Designing a minibinder for a Paenibacillus GntR family transcriptional regulator

This site on a GntR family transcriptional regulator from Paenibacillus poses a problem of mixed chemistry. Positively charged arginines lie beside exposed hydrophobic side chains and polar backbone groups, so a binder has to cover greasy surface while compensating for the water it strips from polar atoms. All structures and binding effects described here are computed, and none of these binders has been made or assayed.

The target sequence is: MRLPIQINENSAEPLYHQIESQLRALIVSGQLTENTLLPSNRELAQSLGCSLITIRRVYQDLEAEGLLRSRQGSGTFVAKVDAEAGTRQLRQAAEEAIRAAVDAGRAAGLKRAELERLFADELDRRCGQEAGDREEPS

The starting binder, 69 residues long, is: PSWDGMMLEIEQLLEAQGYDAEEILQKFWDIQPEGDYAALERLMEEYEVSDEVKAFMRKIYNYHKEHLQ

Backbone model:
């Protein structure tokens, strides 16, 4: 199987972190379901052009988080993600995305008030505007 | 040359010379963030790595110290 993981070699972020973050997101979102067999360490390393030790660390970290399980002689599988762990992982991913957006805005010269306006506009577009308390039946 | 690229190169060198690359590099990975040069020397002696491997491991270790710590 080929995983939809994108490597940015120009990033200051180490490759293992890039791979780990994307694979975690795939598992928590349910795009990779429980008991899905993942590529071997060698297969994924070859596919992504990185060392075996990089992939071994990714799989070890995710297994320690309860997202993967290894079976001797059978490979590495997606584990069952409980609701609390899934919620915690989604919250962490959202926090990281917000930090990255703030850092990018500051690099672009946006001040606090401008960042606040930008966030509010996006929330209004994606979560809708408050419609008040009145609802009409259809 | 990136740290990730050098880690791939040393993996290939270890395999080409017949070493257990995964076992050695798992320990080498942990040594670099700690900045423990004595631990690096002990690792290289424990596995009796070649002089070529020693030189490359020291190069990678120094790169990590200078750019990633």
């Amino acid at each position: 199987m080929r995983l939809p993981i994108q490597i940015n070699e120009n990033s200051a972020e180490p490759l293992y972190h890039q791979i780990e973050s994307q694979l975690r997101a795939l598992i928590v979102s349910g795009q990779l379901t429980e008991n899905t067999l993942l590529p071997s360490n060698r297969e994924l390393a070859q596919s992504l052009g990185c060392s075996l030790i990089t992939i071994r660390r990714v799989y070890q970290d995710l297994e320690a988080e309860g997202l993967l399980r290894s079976r001797q002689g059978s490979g590495t599988f997606v584990a069952k993600v409980d609701a609390e762990a899934g919620t915690r992982q989604l919250r962490q991913a959202a926090e990281e995305a917000i930090r990255a957006a703030v850092d990018a805005g500051r690099a672009a010269g946006l001040k606090r008030a401008e960042l606040e306006r930008l966030f509010a506009d996006e929330l209004d577009r994606r979560c809708g505007q408050e419609a008040g308390d009145r609802e009409e039946p259809s | 040359p990136s740290w990730d690229g050098m880690m791939l190169e040393i993996e290939q060198l270890l395999e080409a010379q017949g070493y257990d690359a995964e076992e050695i590099l798992q320990k080498f990975w942990d040594i670099q963030p700690e900045g423990d040069y004595a631990a690096l020397e002990r690792l290289m002696e424990e596995y009796e790595v070649s002089d070529e491997v020693k030189a490359f491991m020291r190069k990678i270790y120094n790169y990590h110290k200078e750019h990633l710590q």

Each variant adds mutations to the baseline, the best design so far, and is compared with it.

E11D+E22W+D30V comes out behind in the prediction. In the baseline, Glu11 on binder helix 1 hydrogen-bonds to the backbone of target Leu52 and Ile53, while Glu22 and Asp30 on helix 2 form salt bridges with target Arg56 and Arg57, respectively. Shortening one acid and removing two may weaken these links, but the variant cannot be placed reliably on the target.

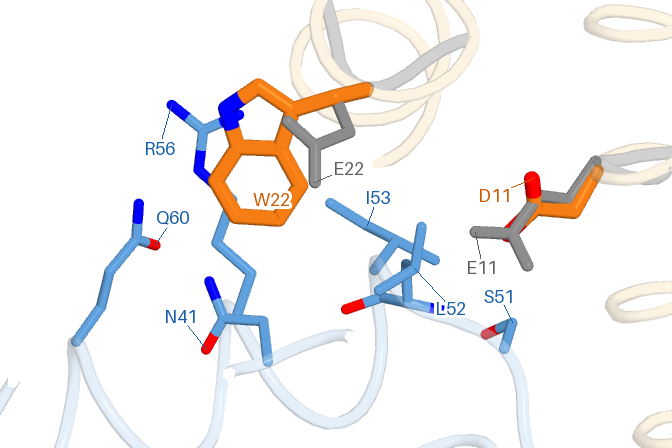
E22W and E11D are overlaid on the earlier pose near target Leu52, Ile53 and Arg56, with old side chains gray, new ones orange and target residues blue. Throughout, dashed lines are the polar contacts of just the one model drawn; the text counts only contacts that most of the models share.

E11R+E15Q+D30E also falls behind, with no dependable binding geometry. Arginine cannot accept backbone hydrogen bonds as binder Glu11 can, and neutralizing Glu15 on the same helix removes the charge that pairs with target Arg42. Any of the three mutations could be responsible.

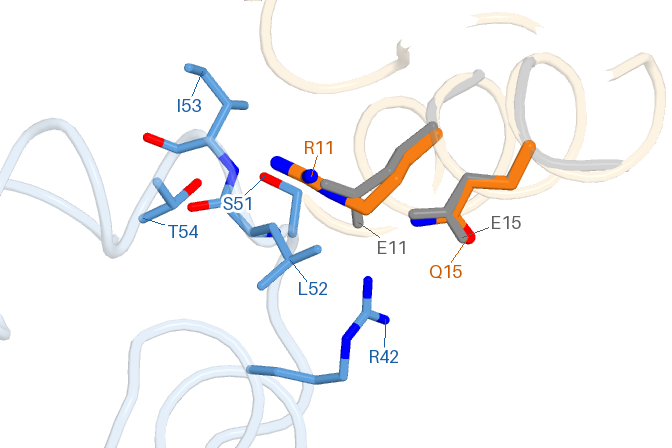
E11R and E15Q are overlaid on the earlier pose near target Arg42, Leu52 and Ile53.

The prediction puts L8F behind the baseline. Leu8 on binder helix 1 rests against target Ser51. A rigid aromatic ring may fit poorly there, although its own contacts are uncertain.

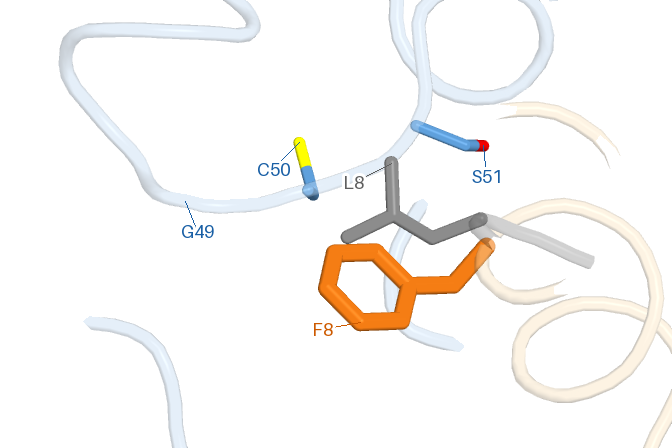
L8F is shown beside target Gly49, Cys50 and Ser51.

Q26E+V49L+F56L comes out far ahead in the prediction and becomes the baseline. Gln26 on binder helix 2 touches target Ile53 and hydrogen-bonds to Arg56. Glutamate, similar in shape but charged, forms salt bridges with both target Arg56 and Arg57 and keeps a backbone hydrogen bond to the latter. Elsewhere, binder Trp3 gains contact with target Pro14 and Tyr16, while binder Glu15 loses its salt bridge. Charge complementarity is a plausible explanation, but the mutations at loop position 49 and helix 4 position 56 may contribute despite making no stable target contact.

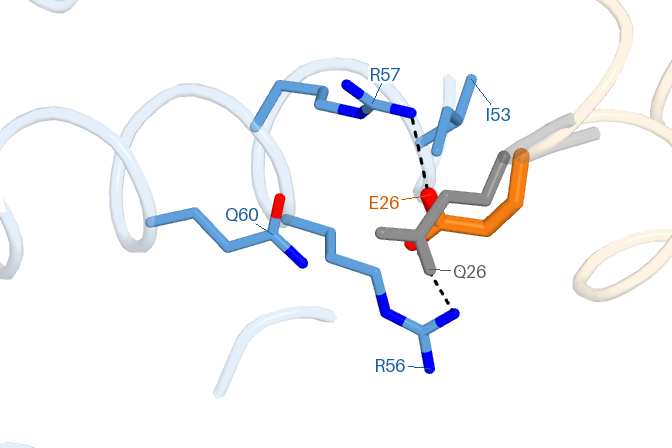
Q26E is shown with target Ile53, Arg56, Arg57 and Gln60.

S2T+L8K+L25F lands far behind, and its placement is unresolved. Binder Ser2 lies in a loop without a lasting target contact, whereas Leu8 meets target Ser51 and Leu25, on binder helix 2, meets target Ile53. Adding charge at one leucine position and bulk at the other could spoil this packing.

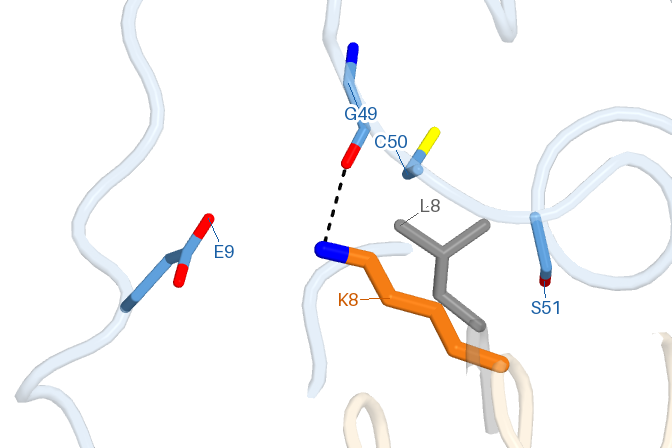
L8K is shown near target Glu9, Cys50 and Ser51.

With M7R+W29Y+D30V, the design drops far behind in the prediction and has no trustworthy pose. Trp29 on binder helix 2 spans target Tyr16, Ile53, Thr54 and Arg57, a surface that tyrosine probably covers less fully. The binder also loses the Asp30 charge and gains a positive one on helix 1, where Met7 only grazes target Ser51 and Ile53.

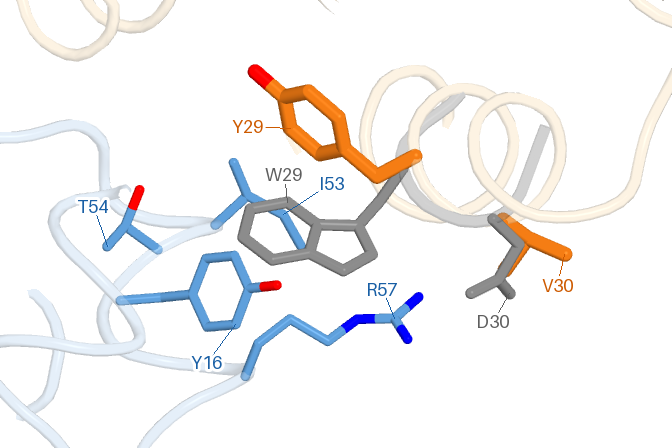
W29Y and D30V are overlaid on the earlier pose near target Tyr16, Ile53 and Arg57.

D30E alone comes out far behind. Both acids form a salt bridge with target Arg57, so the contacts do not explain the loss. The extra methylene may impose a less favorable geometry, a reminder that conserving charge does not make a mutation harmless.

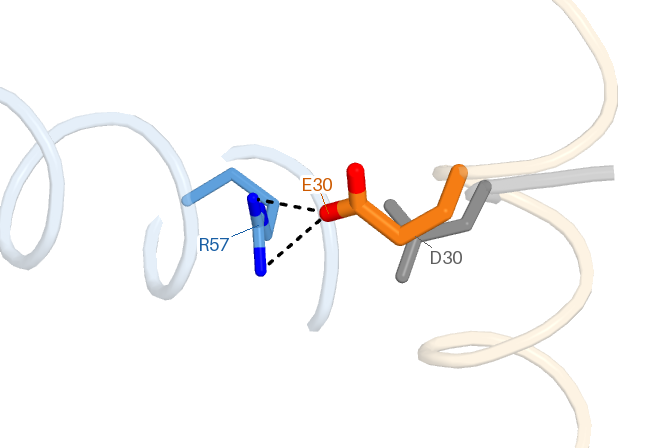
D30E is shown beside target Arg57.

S2A+D4R+L68F trails far behind in the prediction. Asp4 on binder helix 1 lies against target Pro14 and Leu15 and hydrogen-bonds to the Leu15 backbone, while Leu68 on binder helix 4 touches the same proline. A long cation is unlikely to replace that short acceptor, though the new contacts are unknown and the mutations are not separated.

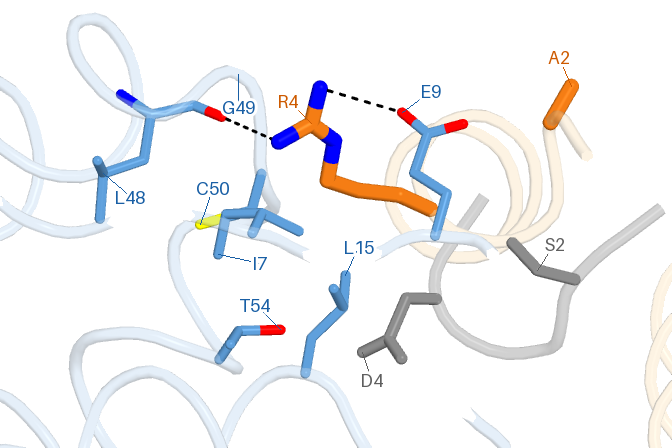
D4R and S2A are shown with target residues including Glu9, Leu15 and Cys50.

V53I comes out ahead and is carried forward. This binder position on helix 4 has no persistent target contact as either valine or isoleucine. The interface offers no direct explanation, but the larger side chain may improve packing within the binder.

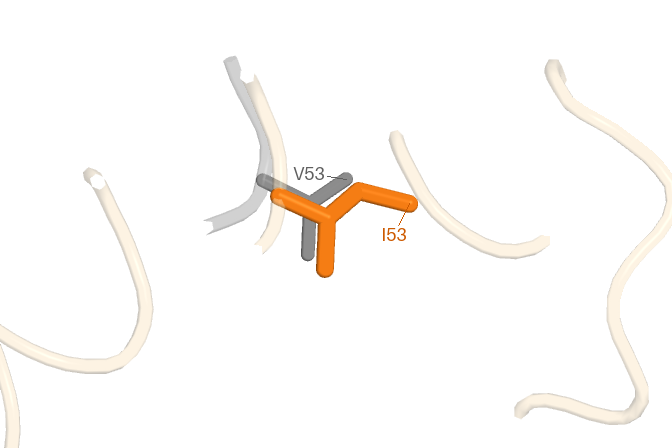
V53I is shown with no target residue close enough to draw.

The prediction places W3L+M7F+W29F far behind, without a reliable pose. Trp3 on binder helix 1 covers target Pro14 and Tyr16, and binder Trp29 covers the patch around target Ile53. Shrinking both tryptophans probably sacrifices buried surface, and the new ring at binder position 7 may add crowding.

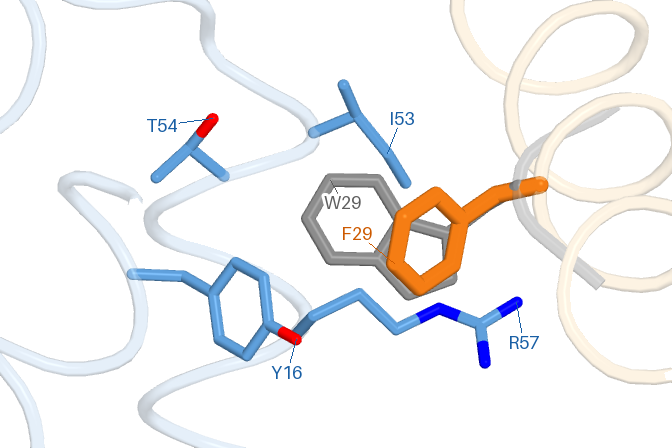
W29F is overlaid on the earlier pose near target Tyr16, Ile53, Thr54 and Arg57.

E22A comes out about level, and the baseline stays. Here binder Glu22 forms salt bridges with target Arg42 and Arg56 and leans on Leu52, whereas alanine merely brushes Arg56. These salt bridges appear to add little net benefit, perhaps because their attraction is offset by the cost of shedding water.

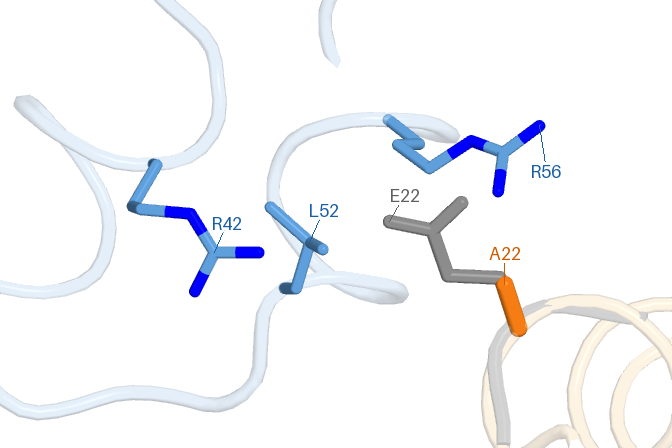
E22A is shown with target Arg42, Leu52 and Arg56.

E22A+P33E+M44I moves ahead in the prediction, and all three mutations join the baseline. Binder Ala22 gives up the glutamate's contacts, Glu33 on helix 2 gains a glancing contact with target Tyr16, and position 44 on binder helix 3 still has no steady partner on the target. Since E22A alone is neutral, the gain probably involves one or both of the others, perhaps through a more regular helix without proline or better internal packing.

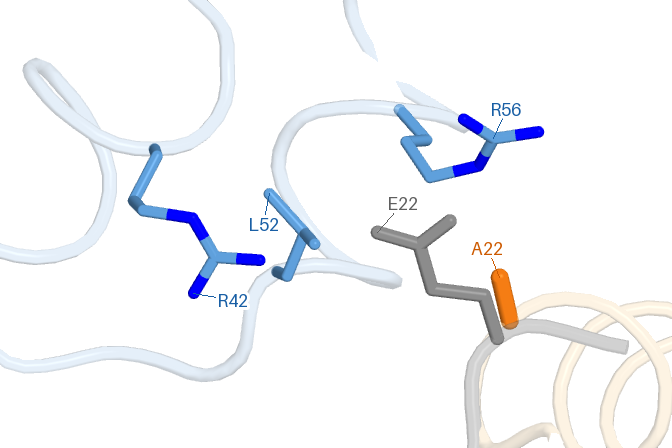
E22A in this variant is shown near target Arg42, Leu52 and Arg56.

D4Q+E26Y+E33D falls far behind, its binding mode undetermined. Tyrosine cannot reproduce the salt bridges from binder Glu26 to target Arg56 and Arg57, and glutamine may disturb the bond from binder Asp4 to the target Leu15 backbone. Shortening binder Glu33 alters only a marginal contact.

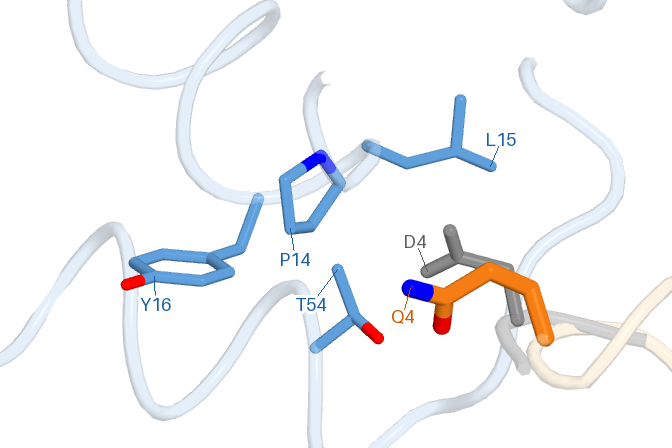
D4Q is overlaid on the earlier pose near target Pro14, Leu15 and Tyr16.

For D4Y+L25F+L68M, the predicted result is again far behind. Aromatic rings replace the binder side chains that meet target Leu15 and Ile53, and flexible methionine replaces the leucine against target Pro14. Crowding or a lost hydrogen bond could be the cause, but no credible pose is available to check.

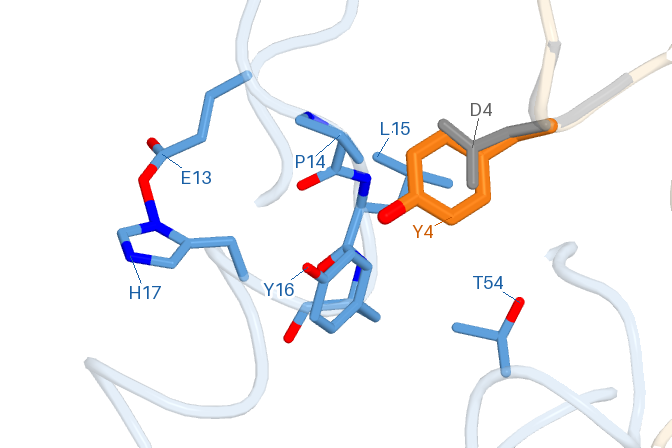
D4Y is overlaid on the earlier pose near target Pro14, Leu15 and Tyr16.

L25A+E33R+L68S comes out far behind and cannot be positioned with confidence. Trimming both binder leucines presumably removes hydrophobic contact with target Ile53 and Pro14, while the new arginine brings positive charge toward an already positive site.

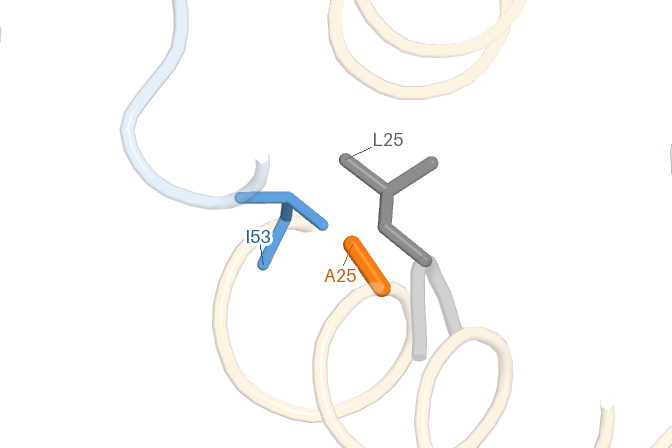
L25A is shown beside target Ile53.

L8Y ends up behind in the prediction. Tyrosine keeps the leucine's contact with target Ser51 and adds Cys50, so touching more residues is not enough. Together with L8F, this suggests that aromatic rings suit binder position 8 less well than leucine.

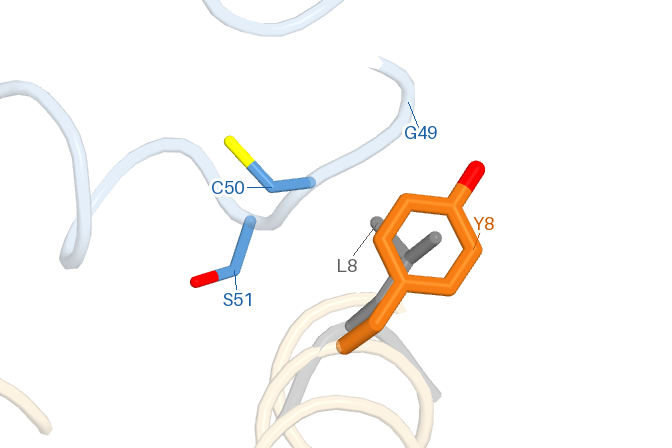
L8Y is shown with target Gly49, Cys50 and Ser51.

The best design carries E22A+Q26E+P33E+M44I+V49L+V53I+F56L. It comes out far ahead of the start in the prediction, with a confidently modelled interface.

Its sequence is: PSWDGMMLEIEQLLEAQGYDAAEILEKFWDIQEEGDYAALERLIEEYELSDEIKALMRKIYNYHKEHLQ

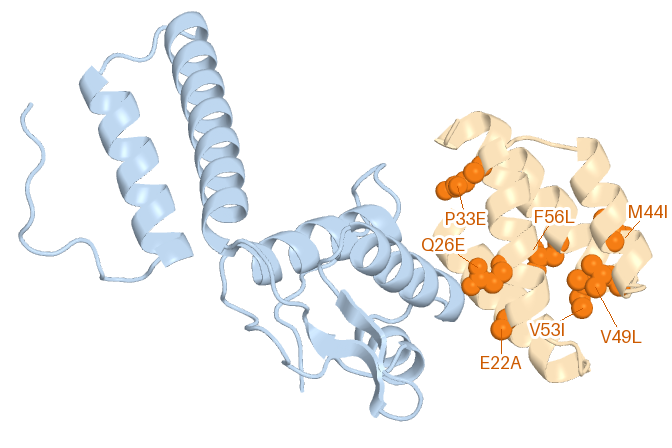
The final complex shows the target in pale blue and the binder in pale orange, with side chains that differ from the start as orange spheres.

The predictions favor a binder with precisely placed acids. Binder Glu26 pairs with target Arg56 and Arg57 and hydrogen-bonds to Gln60, the short binder Asp30 also meets Arg57, and binder Asp4 and Glu11 engage the target backbone at Leu15 and at Leu52 and Ile53, respectively. Hydrophobic side chains complete the interface: binder Trp29 and Leu25 around target Ile53, binder Leu8 against target Ser51, and binder Trp3 and Leu68 on target Pro14. The acid at binder position 22 is dispensable, and changes outside the interface, such as V53I, can help.

The clearest things to avoid in the binder, according to the predictions, are lengthening Asp30 to glutamate and placing an aromatic ring at position 8. Combined mutations also argue, less directly, against adding positive charge to the binding face, replacing the acids at positions 4, 11 and 26, shrinking the tryptophans or resizing the interface leucines.